# Designing a minibinder against a Pneumocystis yippee-like protein

The target was the yippee-like protein from Pneumocystis, and the sequence used may represent just one domain of it.

Target sequence: MKEVSLKDFNSYFCICGEYSLSISTDLKNLPKRQYDNALIVNKTKHTFRITFIKQPEPLILERENGYEKRWMYTCRRCELWLAYELQGVETAKNYLYIISKALISEPFAIS

The site examined was made mostly of loops, including those around target Ile15, Arg77 to Trp81, and Phe108. It also took in a strand running from Leu59 to Leu61 and a helical stretch at Lys101 and Ala102.

The binder was a helical minibinder of 64 residues.

Starting sequence: QEFLFARERFKGLSLREAIRIALKSGKLPKRFKRLFRRYLKNKKISDENALVILEQYVYIYGIR

In silico complex, binder last:
């Protein structure tokens, strides 16, 4: 079968096996944040679905040049950190940062 | 960079040795213990994935 207009859609899973992300591109095509190599999802440019849960309180990370606030997203099953945002609820910027090494492309058998 | 203390806390140890120490600490949530045990038994968890789990553990539990 040949699908010329078939939309590419890739699914990714937490290391624990829980379904976590579907997105209209391969994660390898996303730009990387230079600081920590997190993958940058521009929410206005990609279709995606997530199951991980945004935490209400920011995590404050110490950096060499100051501090960074991160609103973490946790796996709905095991609570591993899978993603974060750098901005709270009030900004117009819409970037989601994916911790790609916490995700896998093939789920393990659920036991 | 993301978890400054993981490399310092386990300096001079292999990843597998560090994970064995984390398992013995008694403070790991059950789900982290399961993931670490799967890694040690070579069951579908890569070194890179295991390092991420260890770094998050050190940040949450080992530095406080």
């Amino acid at each position: 079968m040949k699908e010329v207009s078939l939309k590419d859609f890739n699914s990714y899973f937490c290391i624990c096996g829980e379904y976590s992300l579907s997105i209209s591109t391969d994660l390898k095509n996303l730009p990387k944040r230079q600081y920590d190599n997190a993958l940058i999802v521009n929410k206005t440019k990609h279709t995606f679905r997530i199951t991980f849960i945004k935490q209400p309180e920011p995590l404050i990370l110490e950096r060499e040049n100051g501090y960074e606030k991160r609103w973490m997203y946790t796996c709905r099953r095991c609570e591993l950190w899978l993603a974060y945002e750098l901005q709270g609820v009030e900004t117009a910027k819409n970037y989601l940062y994916i911790i790609s090494k916490a995700l896998i492309s093939e789920p393990f058998a659920i036991s | 960079q993301e978890f400054l203390f993981a490399r310092e806390r386990f300096k001079g140890l292999s990843l597998r040795e560090a994970i064995r120490i984390a398992l013995k600490s008694g403070k790991l949530p059950k789900r982290f213990k399961r993931l670490f045990r799967r890694y040690l038994k070579n069951k579908k968890i890569s070194d890179e994935n295991a390092l991420v789990i260890l770094e998050q553990y050190v940040y949450i539990y080992g530095i406080r």

All structures and binding outcomes here are computed predictions, and none comes from an experiment. Each variant carried one substitution and was compared with the working design, the best sequence up to that point. At first this was the starting design, which could not be placed on the target with confidence.

## The binder's third and fourth helices and its N-terminus

Changing binder Tyr59 to Ile, in the fourth helix, was predicted to leave binding about the same. The isoleucine lay against target Trp81, a reasonable partner for a nonpolar side chain. That contact brought no overall gain, and the starting sequence remained the working design.

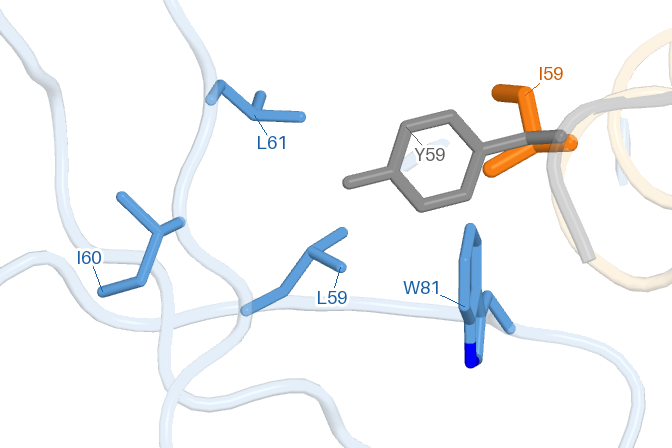
Binder Tyr59 to Ile beside target Leu59, Ile60, Leu61 and Trp81, with the old side chain in gray, the new one in orange and target residues in blue. In every panel, a dashed line is a polar contact in that particular model; the text counts only contacts that most of the models share.

In the third helix, binder Arg34 to Lys was predicted to be tolerated, without benefit. The substitution preserved the positive charge, and the lysine found no consistent partner on the target. Arg34 stayed.

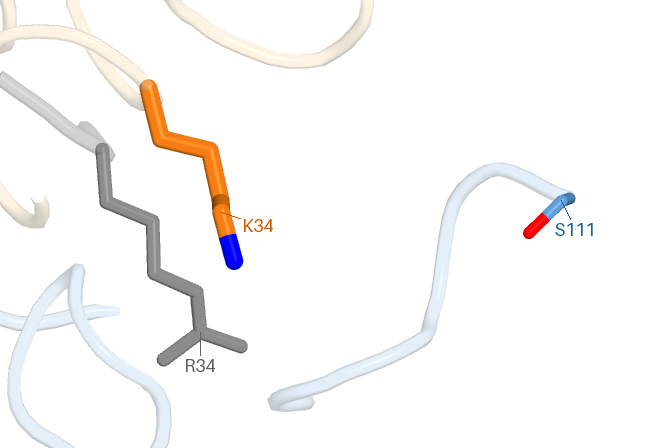
Binder Arg34 to Lys, shown with target Ser111.

The variant with binder Val52 to Ile, in the fourth helix, was predicted to bind more weakly and was dropped. Isoleucine is only one methylene group larger than valine. Neither version had a reliable placement on the target, so contacts could not explain the loss.

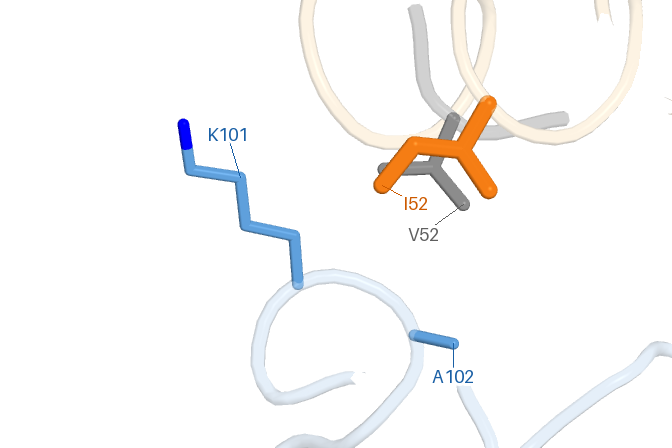
Binder Val52 to Ile, shown with target Lys101 and Ala102.

Binder Glu2 to Asn, in the N-terminal loop, made no appreciable difference to predicted binding. It removed a negative charge, but the asparagine formed no lasting contact with the target. The substitution was not kept.

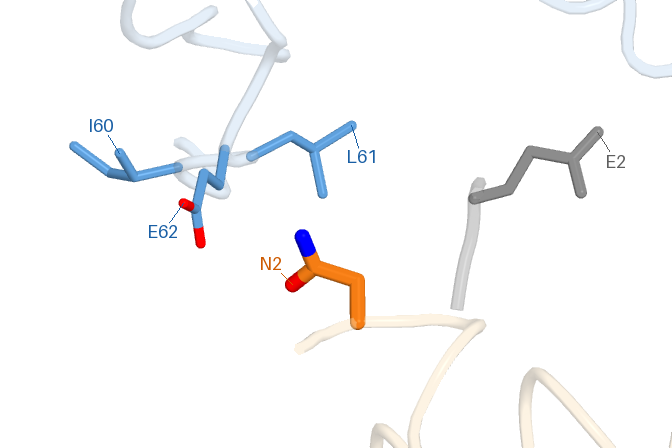
Binder Glu2 to Asn near target Ile60, Leu61 and Glu62, with the old binder laid onto the new pose.

Shortening binder Ile60 to Val, in the fourth helix, was also predicted to be neutral. The binder's position remained uncertain with either branched, nonpolar residue, so the comparison said little about what this spot needed. The working design was unchanged.

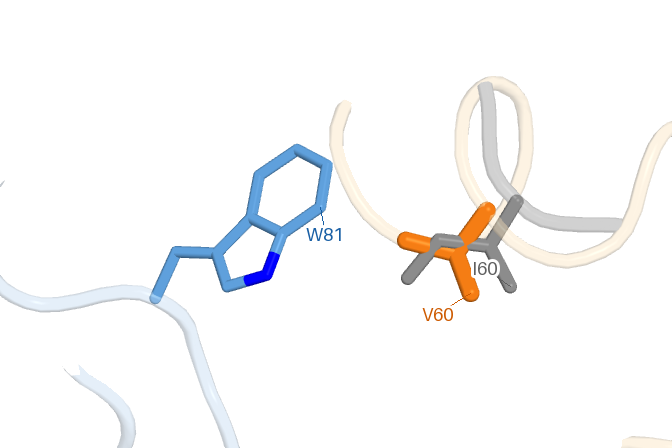
Binder Ile60 to Val, shown with target Trp81.

With binder Phe32 to Trp, in the third helix, the variant was predicted to bind far more tightly. The phenylalanine version had no dependable pose, whereas the tryptophan rested on target Leu80 and formed a hydrogen bond to the backbone of target Cys78.

Both side chains are aromatic, but tryptophan has a broader ring system and an NH group that can donate a hydrogen bond. Nonpolar packing combined with a directional bond probably helped fix the binder against this loop. This variant became the working design.

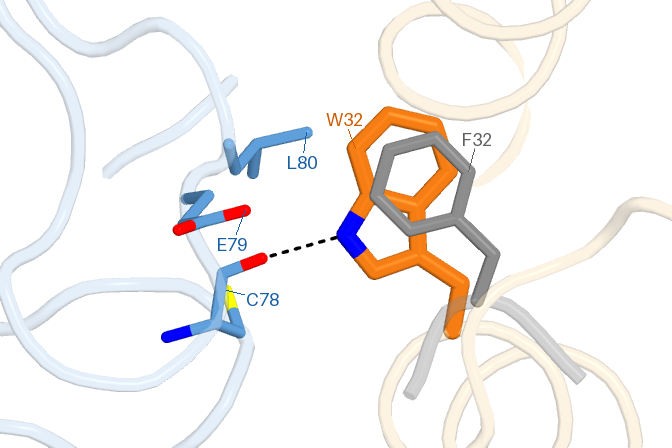
Binder Phe32 to Trp, shown with target Cys78, Glu79 and Leu80.

## The binder loop beside target Phe108

Binder Lys44 to Met, in the loop between the third and fourth helices, was predicted to be tolerated. Both residues leaned on target Phe108. Lysine has a run of methylene groups below its charged tip, and methionine likely supplied a similar surface to the ring. With nothing gained, Lys44 was retained.

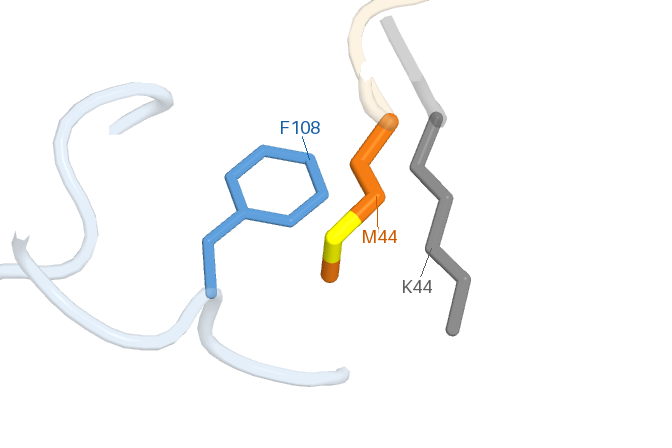
Binder Lys44 to Met, shown with target Phe108.

Predicted binding also held steady for binder Lys44 to Arg. The arginine only grazed target Phe108, where lysine had packed against it. Since this looser contact had no evident cost, the position seemed to contribute little. The variant was set aside.

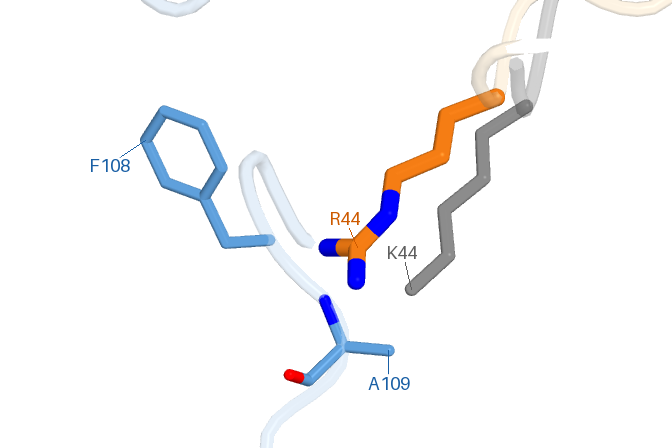
Binder Lys44 to Arg, shown with target Phe108 and Ala109.

## Around target Arg77, Cys78 and Ile15

Binder Arg31 to Asp, in the third helix, was predicted to be severely damaging. Arg31 had packed against target Arg77 and Cys78, despite bringing two positive charges close together. With aspartate, the binder no longer had a well-defined placement.

On charge alone, aspartate would look like the better neighbor for an arginine. However, it is short, offers little nonpolar surface and is costly to shield from water. The packing provided by Arg31 may have mattered more than its repulsion, and Arg31 was kept.

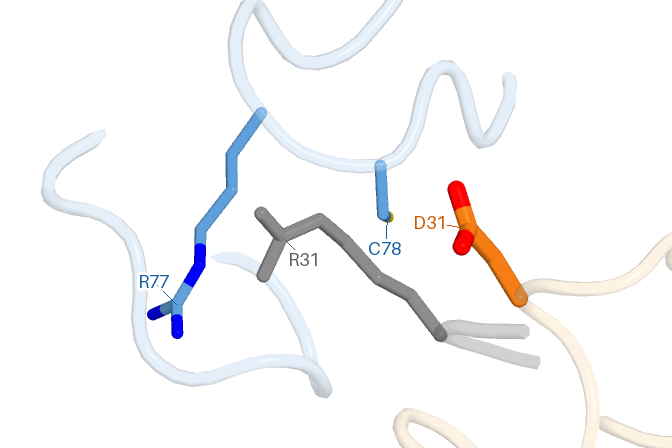
Binder Arg31 to Asp near target Arg77 and Cys78, with the variant laid onto the earlier design's pose.

Replacing binder Asn49 with Phe, in the fourth helix, gave a variant predicted to bind more weakly. Asn49 had touched target Ile15 and hydrogen-bonded to the backbone of target Lys101. Phenylalanine could not make that bond, and instead lay against target Ile15, Cys16 and Cys78.

The whole binder shifted. Its Val52 gained contact with target Leu80, but its Leu35 left target Cys16 and its Glu48 left target Lys101. Binder Arg34 also moved away from the like charge of target Arg77. The missing hydrogen bond and the displaced neighbors plausibly outweighed the new packing, and the substitution was discarded.

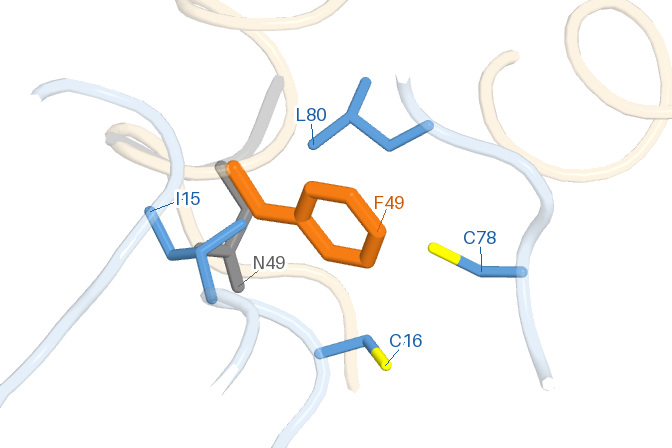
Binder Asn49 to Phe near target Ile15, Cys16, Cys78 and Leu80, with the old binder laid onto the new pose.

## Back at target Phe108

Reversing a charge with binder Lys44 to Glu left predicted binding essentially unchanged. Glutamate still packed against target Phe108, although a salt bridge between binder Glu48 and target Lys101 disappeared. Position 44 had now accepted positive, neutral and negative side chains, suggesting that its charge was unimportant. The working design kept its lysine.

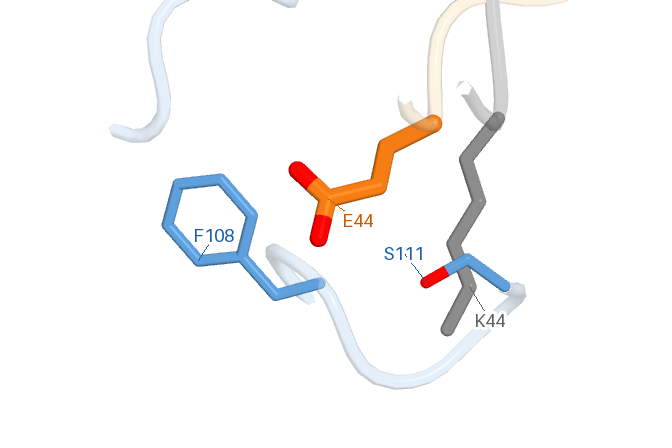
Binder Lys44 to Glu, shown with target Phe108 and Ser111.

## Along the target loop from Arg77 to Trp81

Binder Ile60 to Arg was predicted to be highly advantageous. In the working design, isoleucine had packed against target Trp81. Arginine preserved that contact and added a hydrogen bond to the backbone of target Glu79.

Arginine can lie along an aromatic ring while its tip donates hydrogen bonds farther away, which probably suited this spot. Although Glu79 is acidic, the modelled bond went to its main chain and was not a salt bridge. Arg60 joined Trp32 in the working design.

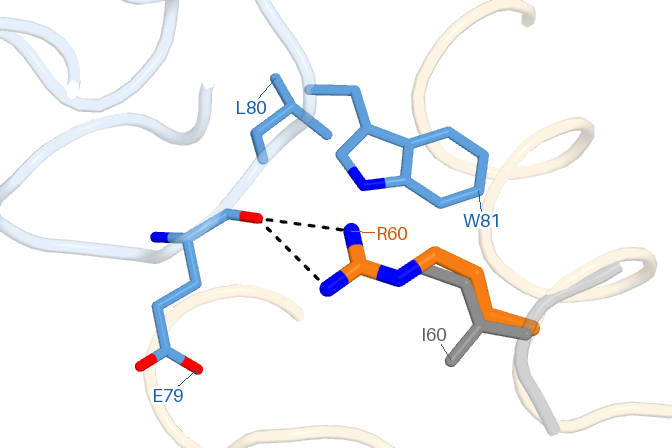
Binder Ile60 to Arg, shown with target Glu79, Leu80 and Trp81.

The variant carrying binder Arg60 to Ser was predicted to bind much more weakly. Serine lost the bond to the target Glu79 backbone and scarcely reached target Trp81. Elsewhere, binder Arg38 came away from target Phe108. Serine can form hydrogen bonds, but it was apparently too short to do either of arginine's jobs, so Arg60 stayed.

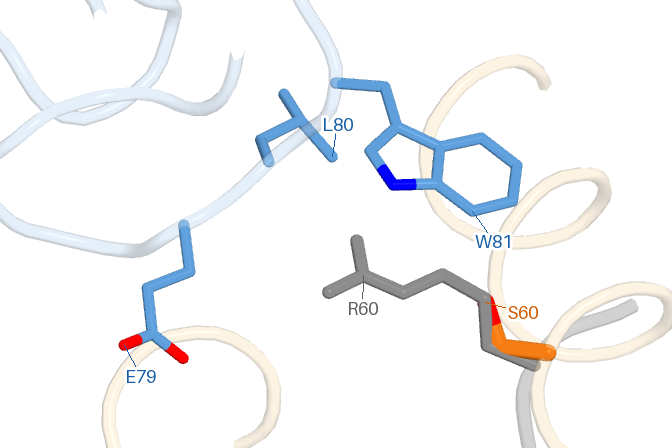
Binder Arg60 to Ser, shown with target Glu79, Leu80 and Trp81.

For binder Arg31 to Leu, the prediction was little or no change in binding. Leucine maintained the packing against target Arg77 and Cys78 without the like-charge pairing, and binder Leu35 picked up a contact with target Ile110. Together with the aspartate result, this suggested that position 31 needed some nonpolar bulk and could do without a positive charge. The leucine was not carried forward.

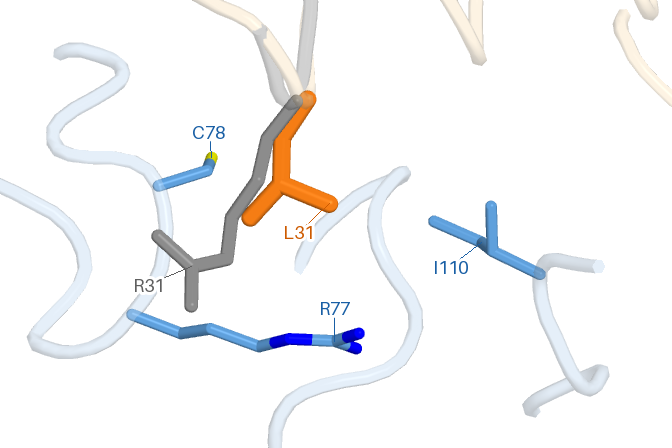
Binder Arg31 to Leu, shown with target Arg77, Cys78 and Ile110.

Binder Arg60 to Phe was predicted to be very damaging. The ring still packed against target Trp81, but it had no donor for the backbone of target Glu79. Isoleucine and phenylalanine had both offered packing alone, while serine was polar but short. The simplest inference was that this position needed reach and a hydrogen-bond donor together, and the working design kept Arg60.

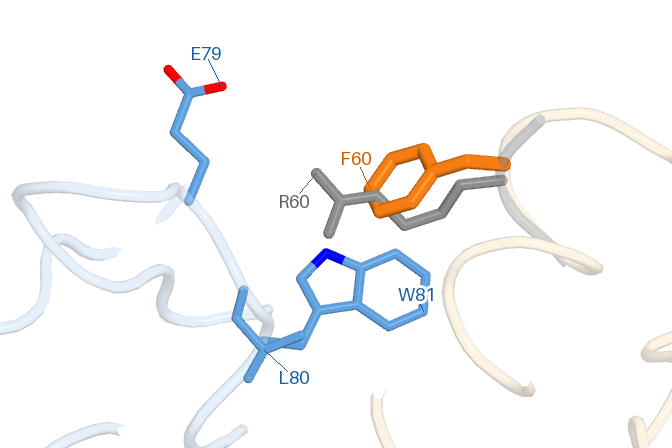
Binder Arg60 to Phe, shown with target Glu79, Leu80 and Trp81.

## Beside target Lys101

Binder Glu48 to Asp, in the fourth helix, was predicted to be tolerated. In the current working design, glutamate simply packed against target Lys101, while the shorter aspartate both touched it and formed a salt bridge. That pairing brought no clear gain, perhaps because water competes well for charged groups at a protein surface. Glu48 was retained.

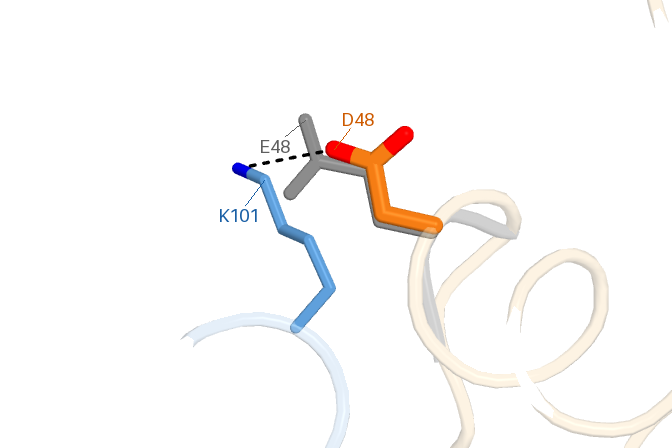
Binder Glu48 to Asp, shown with target Lys101.

## What the target wants from a binder

The best design carried two substitutions, Phe32 to Trp and Ile60 to Arg. It was predicted to bind far more tightly than the starting design, with a confidently modelled interface.

Final sequence: QEFLFARERFKGLSLREAIRIALKSGKLPKRWKRLFRRYLKNKKISDENALVILEQYVYRYGIR

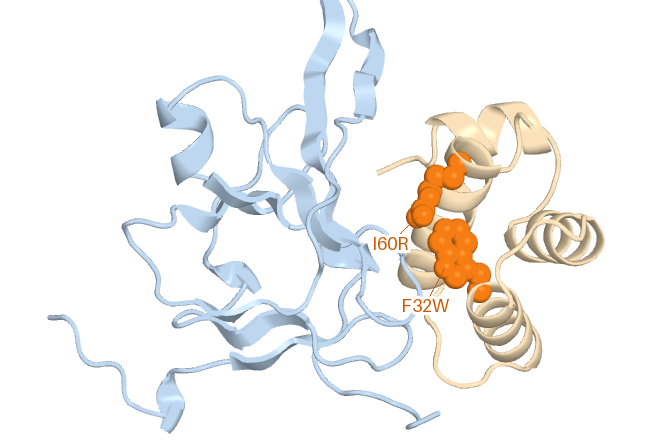
The whole final complex, with the target in pale blue, the binder in pale orange and the side chains that differ from the start as orange spheres.

The predictions favored side chains that pack against the target loop from Cys78 to Trp81 while also hydrogen-bonding to its backbone. At binder position 32 this meant tryptophan, which covered target Cys78 and Leu80 and bonded to Cys78. At position 60 it meant arginine, which lay on target Trp81 and bonded to Glu79. Binder Gln56 followed the same pattern at target Leu80 and Trp81, though it was never varied.

Around this core, the predictions favored arginine or leucine at binder position 31, against target Arg77 and Cys78. They also favored the compact, polar Asn49, with its bond to the target Lys101 backbone. Binder Leu35 and Ile53 added nonpolar contact at target Ile15, Tyr59 met target Leu59, Leu61 and Trp81, and Arg38 and Ile45 met target Phe108. Binder position 44 accepted varied charges, and position 48 took either acidic residue.

The choices to avoid, according to the predictions, were aspartate at binder position 31, a bulky phenylalanine at 49, and a short or purely nonpolar side chain at 60. Isoleucine at 52 was also disfavored, though only in the uncertainly placed starting design. Overall, the models rewarded packing joined to a backbone hydrogen bond more than simple charge matching or added nonpolar bulk.